Interviewer: An exposed tryptophan stands out at this site, on a strand leading into a proline-rich loop. The target is a DUF4258 domain-containing protein from Gemmatimonadota, and the binder is a nanobody, each numbered sequentially along its chain.

Target: MCRVWVPGKPPGHQAKARSCSNIERSAPAGSWIVERPGRDRRVVHVRVVDERRPGVVVRMRVYELRDGKLIREG

Starting binder: QVQLQESGGGLVQAGGSLRLSCAASGSTFSDNSMGWYRQAPGKEREFVAAISYNGRANYADSVKGRFTISRDNAKNTVYLQMNSLKPEDTAVYYCAVWNFLTSYTYYWGQGTQVTVSS

How do they meet?

Designer: That tryptophan, target W5, touches W98 and F100 of the binder's CDR3 loop. CDR1 lies near target W32, Y63 and G68, and CDR2 near target P7, G8 and E51. All structures and binding effects here come from computation rather than measurement.

Interviewer: True or false: T to R at position 102 with S to P at position 103 is predicted to cost some binding.

Designer: False; predicted binding improves, and both CDR3 substitutions are kept. Binder T102 only grazes target P11, whereas arginine hydrogen-bonds to the backbone of target L65. Binder S103 has no steady partner, while proline rests against target R3 and W5 and may stiffen the loop. Either could supply the gain.

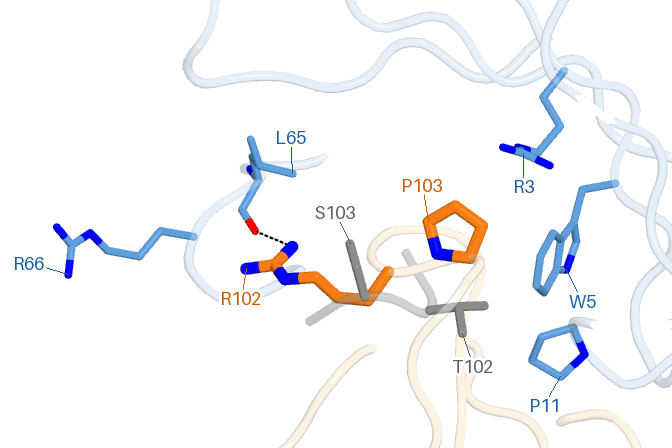
T to R at position 102 and S to P at position 103, with old side chains gray, new ones orange, and target R3, W5, P11 and L65 blue. Dashes in these pictures mark polar contacts in a single prediction; the discussion ignores those that don't recur across predictions.

Interviewer: Would one anticipate a drop in predicted binding from R to F at position 56 with W to I at position 98?

Designer: Yes, predicted binding is far weaker. Binder W98 lies against target W5, K9, P10 and P11 and hydrogen-bonds to the K9 backbone, while binder R56 only skims the surface. The variant cannot be placed reliably, so blaming the lost tryptophan is an inference.

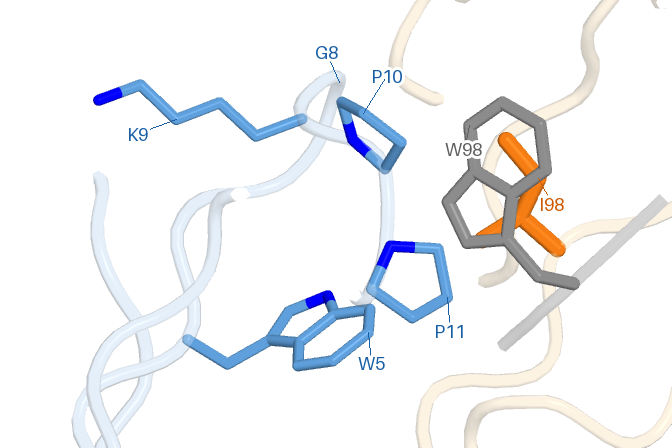
W to I at position 98, beside target W5, K9, P10 and P11.

Interviewer: Is R to F at position 56 with Y to D at position 104 a gain or a loss?

Designer: Seemingly neither; the prediction is about level. Binder position 56 brushes the target loop with either side chain. At binder position 104, a hydrogen bond and packing with target R3 give way to a salt bridge, plausibly an even trade. Neither is kept.

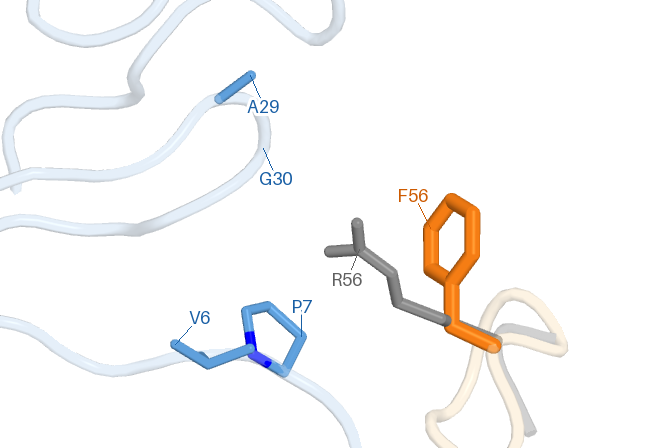
R to F at position 56, near target V6, P7, A29 and G30.

Interviewer: Should I worry about S to T at position 33 with N to R at position 54?

Designer: No, predicted binding hardly moves, though neither is kept. Binder position 33 trades a hydrogen bond to the target G8 backbone for packing there. Binder N54 grazes target E51, while arginine sits near the similarly charged target R61, at no evident net cost.

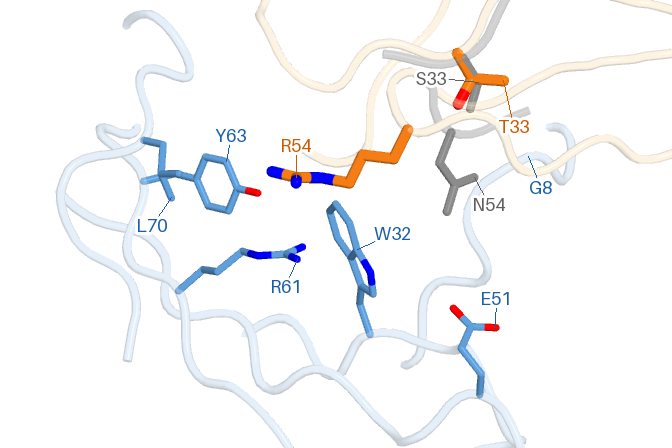
N to R at position 54 and S to T at position 33, with target G8, E51 and R61.

Interviewer: Is D to E at position 31 with S to T at position 52 expected to make a poorer binder than the best design so far?

Designer: Yes, it is predicted to be poorer. Binder D31 lies against target W32 and hydrogen-bonds to Y63; the longer glutamate merely brushes Y63. Binder position 52 still meets target P7, but binder S30 and S33 lose hydrogen bonds to the target backbone. Extra bulk at either site may disturb the fit.

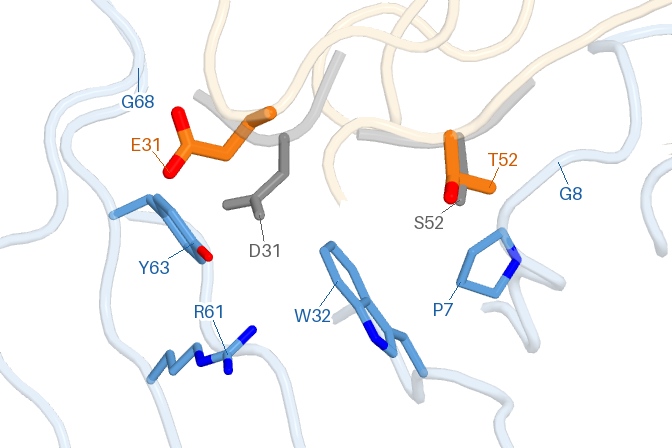
D to E at position 31 and S to T at position 52, with target P7, W32 and Y63.

Interviewer: True or false: N to R at position 54 with R to F at position 56 is predicted to cost binding.

Designer: False; modelled binding is about the same, and the pair is set aside. Binder R54 again approaches target R61, and binder F56 only skims target G8 and E51. These CDR2 positions have little contact to lose here.

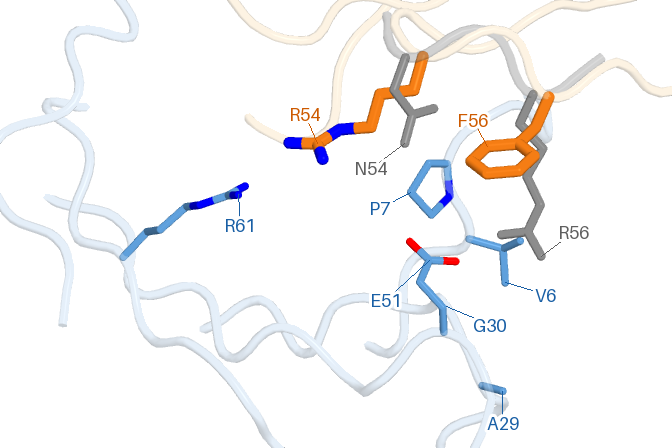
R to F at position 56 and N to R at position 54, with target P7, E51 and R61.

Interviewer: Would one anticipate a drop in predicted binding from N to R at position 54 with Y to D at position 104?

Designer: No, better binding is predicted, and both carry forward. The contacts don't explain it: binder R54 sits near the positive target R61, and binder D104 loses the tyrosine's hold on target R3, although binder F29 gains contact with target G68. Each substitution has also appeared in a neutral pair, so neither earns sole credit.

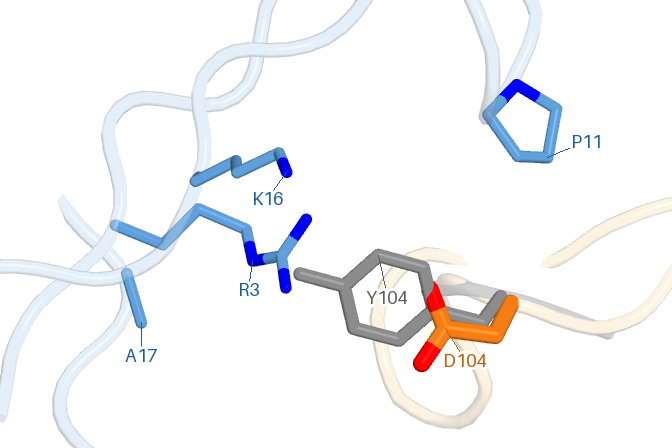
Y to D at position 104, with target R3, P11, K16 and A17.

Interviewer: Is F to E at position 29 with S to R at position 52 a gain or a loss?

Designer: A predicted loss. Binder F29 rests on target D67 and G68, whereas glutamate finds no stable partner. Binder R52 reaches target G8 as well as P7, but the binder's framework F47 leaves target P10 and H13. Lost packing and crowding are both plausible causes.

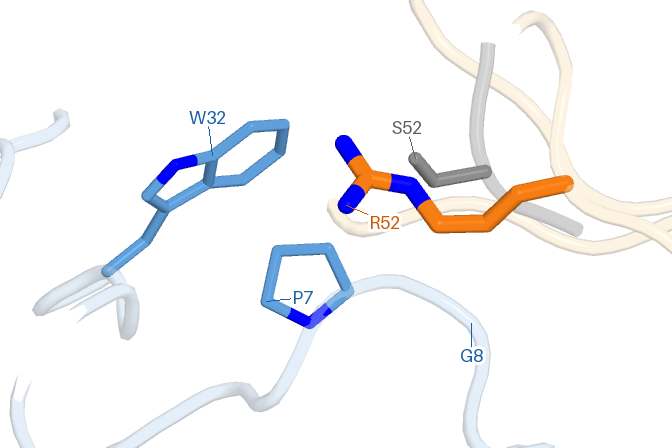
S to R at position 52, with target P7, G8 and W32.

Interviewer: Should I worry about S to R at position 52 with R to Y at position 56?

Designer: Yes, binding is predicted to worsen. Binder R56 here hydrogen-bonds to the target G30 backbone, and tyrosine makes no lasting contact. Binder R52 again covers target P7 and G8, while binder D31 and N58 lose hydrogen bonds, perhaps because the long side chain shifts the fit.

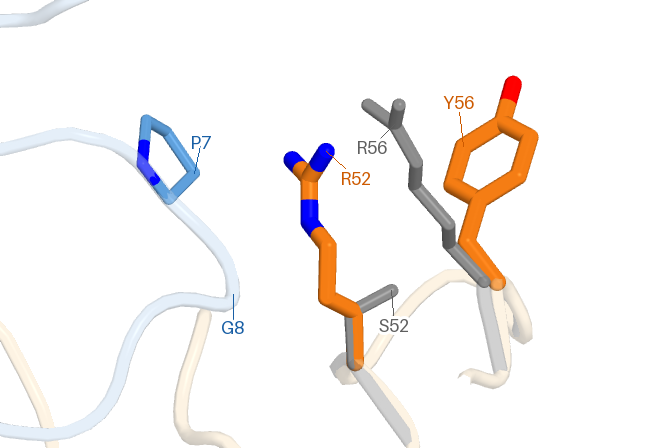
R to Y at position 56 and S to R at position 52 near target P7 and G8, with the old binder overlaid on the new pose.

Interviewer: Is T to I at position 28 with S to D at position 30 expected to make a poorer binder?

Designer: No, a better one is predicted, and it becomes the best design so far. Binder I28 brushes target K69, where threonine has no steady contact. Binder S30 touches target Y63 and bonds to the G68 backbone; aspartate also bonds to G68, lies along target K69 and L70, and hydrogen-bonds to the L70 backbone. That broader CDR1 contact may explain the gain.

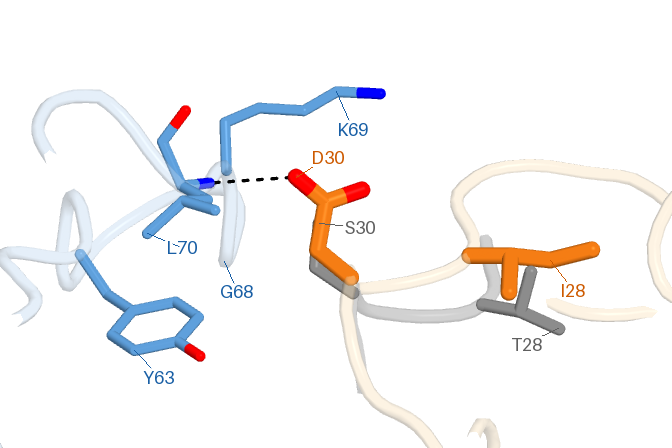
S to D at position 30 and T to I at position 28, with target Y63, G68, K69 and L70.

Interviewer: True or false: F to T at position 29 with Y to P at position 106 is predicted to cost binding.

Designer: False; computed binding improves, and both stay. Binder position 29 gives up target D67 and G68, and position 106 gives up target P11. However, binder D30 swaps its bonds to the target backbone for a salt bridge with target R61, and binder S33 and W98 gain hydrogen bonds to the backbone of target G8 and K9. The benefit seems indirect, perhaps from the loops resettling.

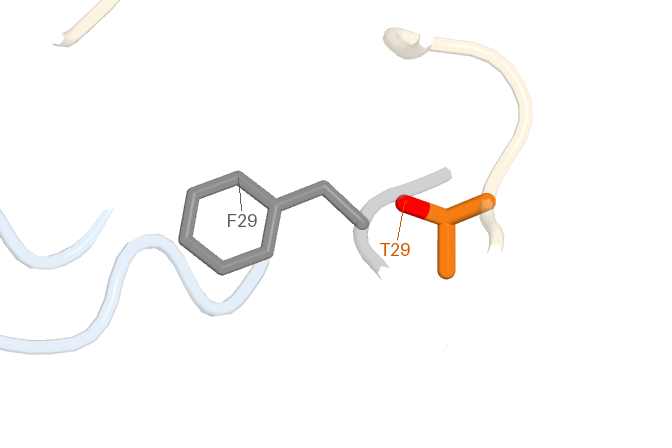
F to T at position 29, with the old binder overlaid on the new pose and no target residue near enough to draw.

Interviewer: On this background, would one anticipate a drop in predicted binding from R to F at position 56 with W to I at position 98?

Designer: Yes, predicted binding is much weaker. Binder position 56 loses a salt bridge with target E51. Binder I98 keeps only target P11, losing W5, P10 and the K9 backbone bond. Isoleucine has neither tryptophan's broad ring nor its side-chain hydrogen-bond donor, which probably matters here.

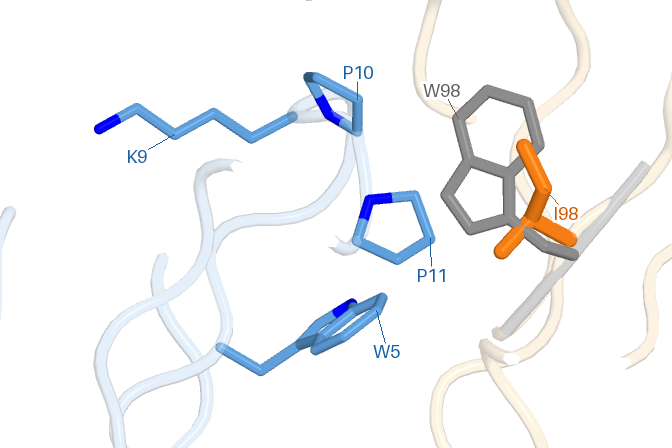
W to I at position 98, with target W5, K9, P10 and P11.

Interviewer: Is N to D at position 32 with S to T at position 33 a gain or a loss?

Designer: A loss, by the prediction, and the contacts offer no clear reason. Binder position 32 has no steady partner either way, and binder T33 keeps the hydrogen bond to target G8 while adding packing.

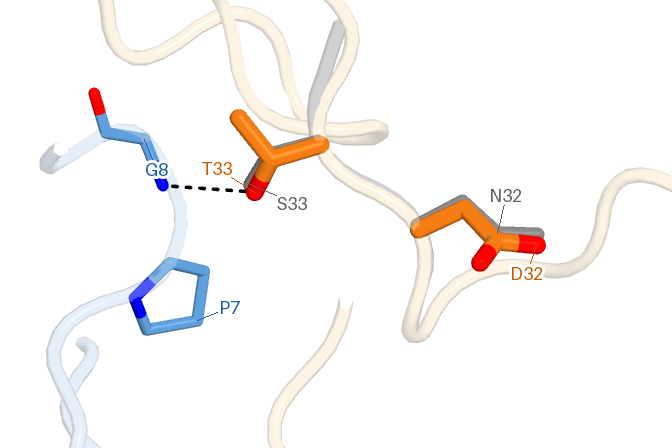
S to T at position 33 and N to D at position 32, near target P7 and G8.

Interviewer: Should I worry about D to S at position 30 with W to I at position 98?

Designer: Yes, predicted binding falls sharply. Binder position 30 loses its salt bridge to target R61, though binder D31 takes it over. Binder I98 touches target W5 and P11 but loses P10 and the K9 backbone bond. A large loss with a different partner strengthens the case against this isoleucine.

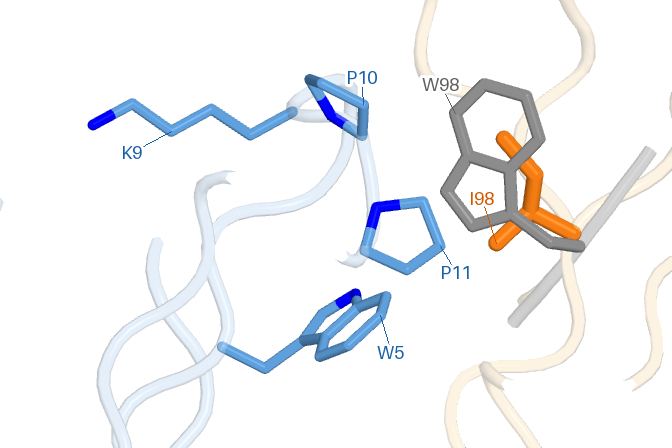
W to I at position 98, alongside target W5, K9, P10 and P11.

Interviewer: Is R to S at position 54 with F to L at position 100 expected to make a poorer binder?

Designer: Yes, far poorer in the prediction. Binder F100 nestles among target W5, W32, V34, V46 and Y63, its backbone hydrogen-bonding to target R3. Leucine loses V46, Y63 and that bond. Binder S54 still engages target E51, by a hydrogen bond instead of packing, so an underfilled hydrophobic patch seems the likelier cause.

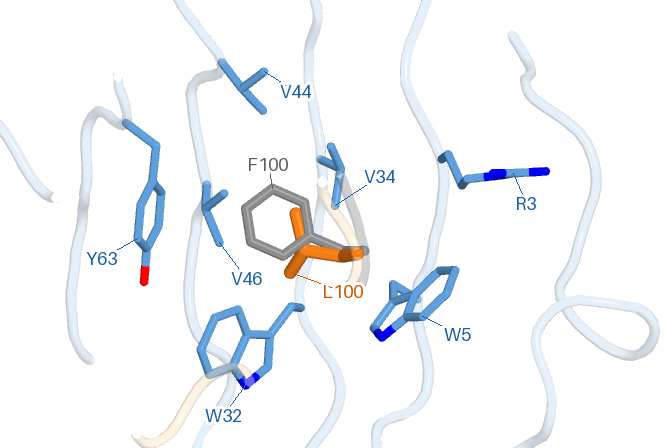
F to L at position 100, among target R3, W5, W32, V34, V46 and Y63.

Interviewer: True or false: S to Q at position 52 with P to V at position 103 is predicted to cost binding.

Designer: True, and the predicted loss is large. Local contacts survive: binder Q52 meets target P7, and binder V103 keeps target W5 and P11 and adds Q14. Yet binder D30 loses its bridge to target R61, and binder N58 lets go of target G8 and K9. Added bulk or lost proline rigidity might unsettle the wider interface.

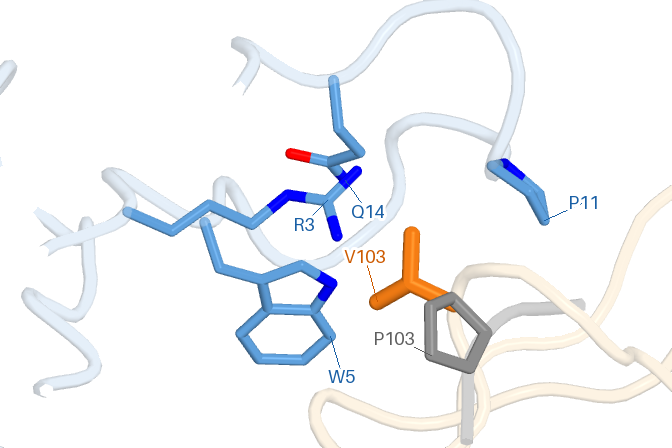
P to V at position 103, with target R3, W5, P11 and Q14.

Interviewer: Would one anticipate a drop in predicted binding from S to R at position 52 with L to Q at position 101?

Designer: Yes, predicted binding is far weaker, with no dependable pose to inspect. Binder L101 normally sits against target V44 and L65, a greasy surface that probably suits polar glutamine poorly. Replacing the small binder S52 beside target P7 may hurt too.

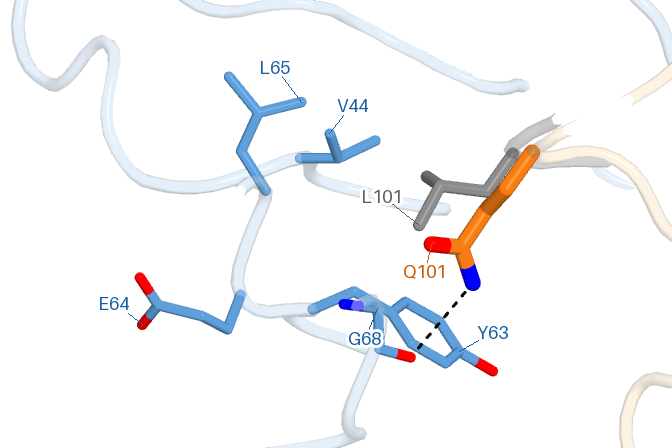
L to Q at position 101, with target V44, Y63 and L65.

Interviewer: Which design is best overall?

Designer: The one from round eleven, predicted to bind far better than the start, with a confidently modelled interface. Its new residues are I28, T29, D30, R54, R102, P103, D104 and P106.

Final binder: QVQLQESGGGLVQAGGSLRLSCAASGSITDDNSMGWYRQAPGKEREFVAAISYRGRANYADSVKGRFTISRDNAKNTVYLQMNSLKPEDTAVYYCAVWNFLRPDTPYWGQGTQVTVSS

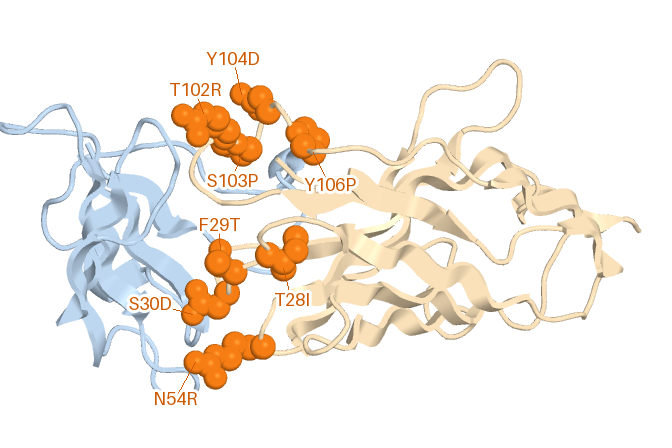
The final complex, with the target pale blue, the binder pale orange, and side chains that differ from the start as orange spheres.

Interviewer: What does this target want from a binder?

Designer: Every round pairs two substitutions, so single-position lessons are inferences. The predictions favor a hydrophobic CDR3 core: tryptophan at 98 against target W5 and the proline-rich loop, phenylalanine at 100 among the target's aromatics and valines, and leucine at 101 on target V44 and L65. Beside these, they favor arginine at 102 bonding to the backbone of target L65 and R66, and proline at 103 against target W5 and P11.

Around that core, they favor aspartates at binder positions 30 and 31, facing target R61 and W32, and a small serine at 52 beside target P7. Binder S33 and N58 supply hydrogen bonds to the target G8 backbone, while binder R54 and R56 meet target E51. The predictions argue against shrinking the core aromatics, making 101 polar, or enlarging 52, where every bigger side chain tried accompanies a loss.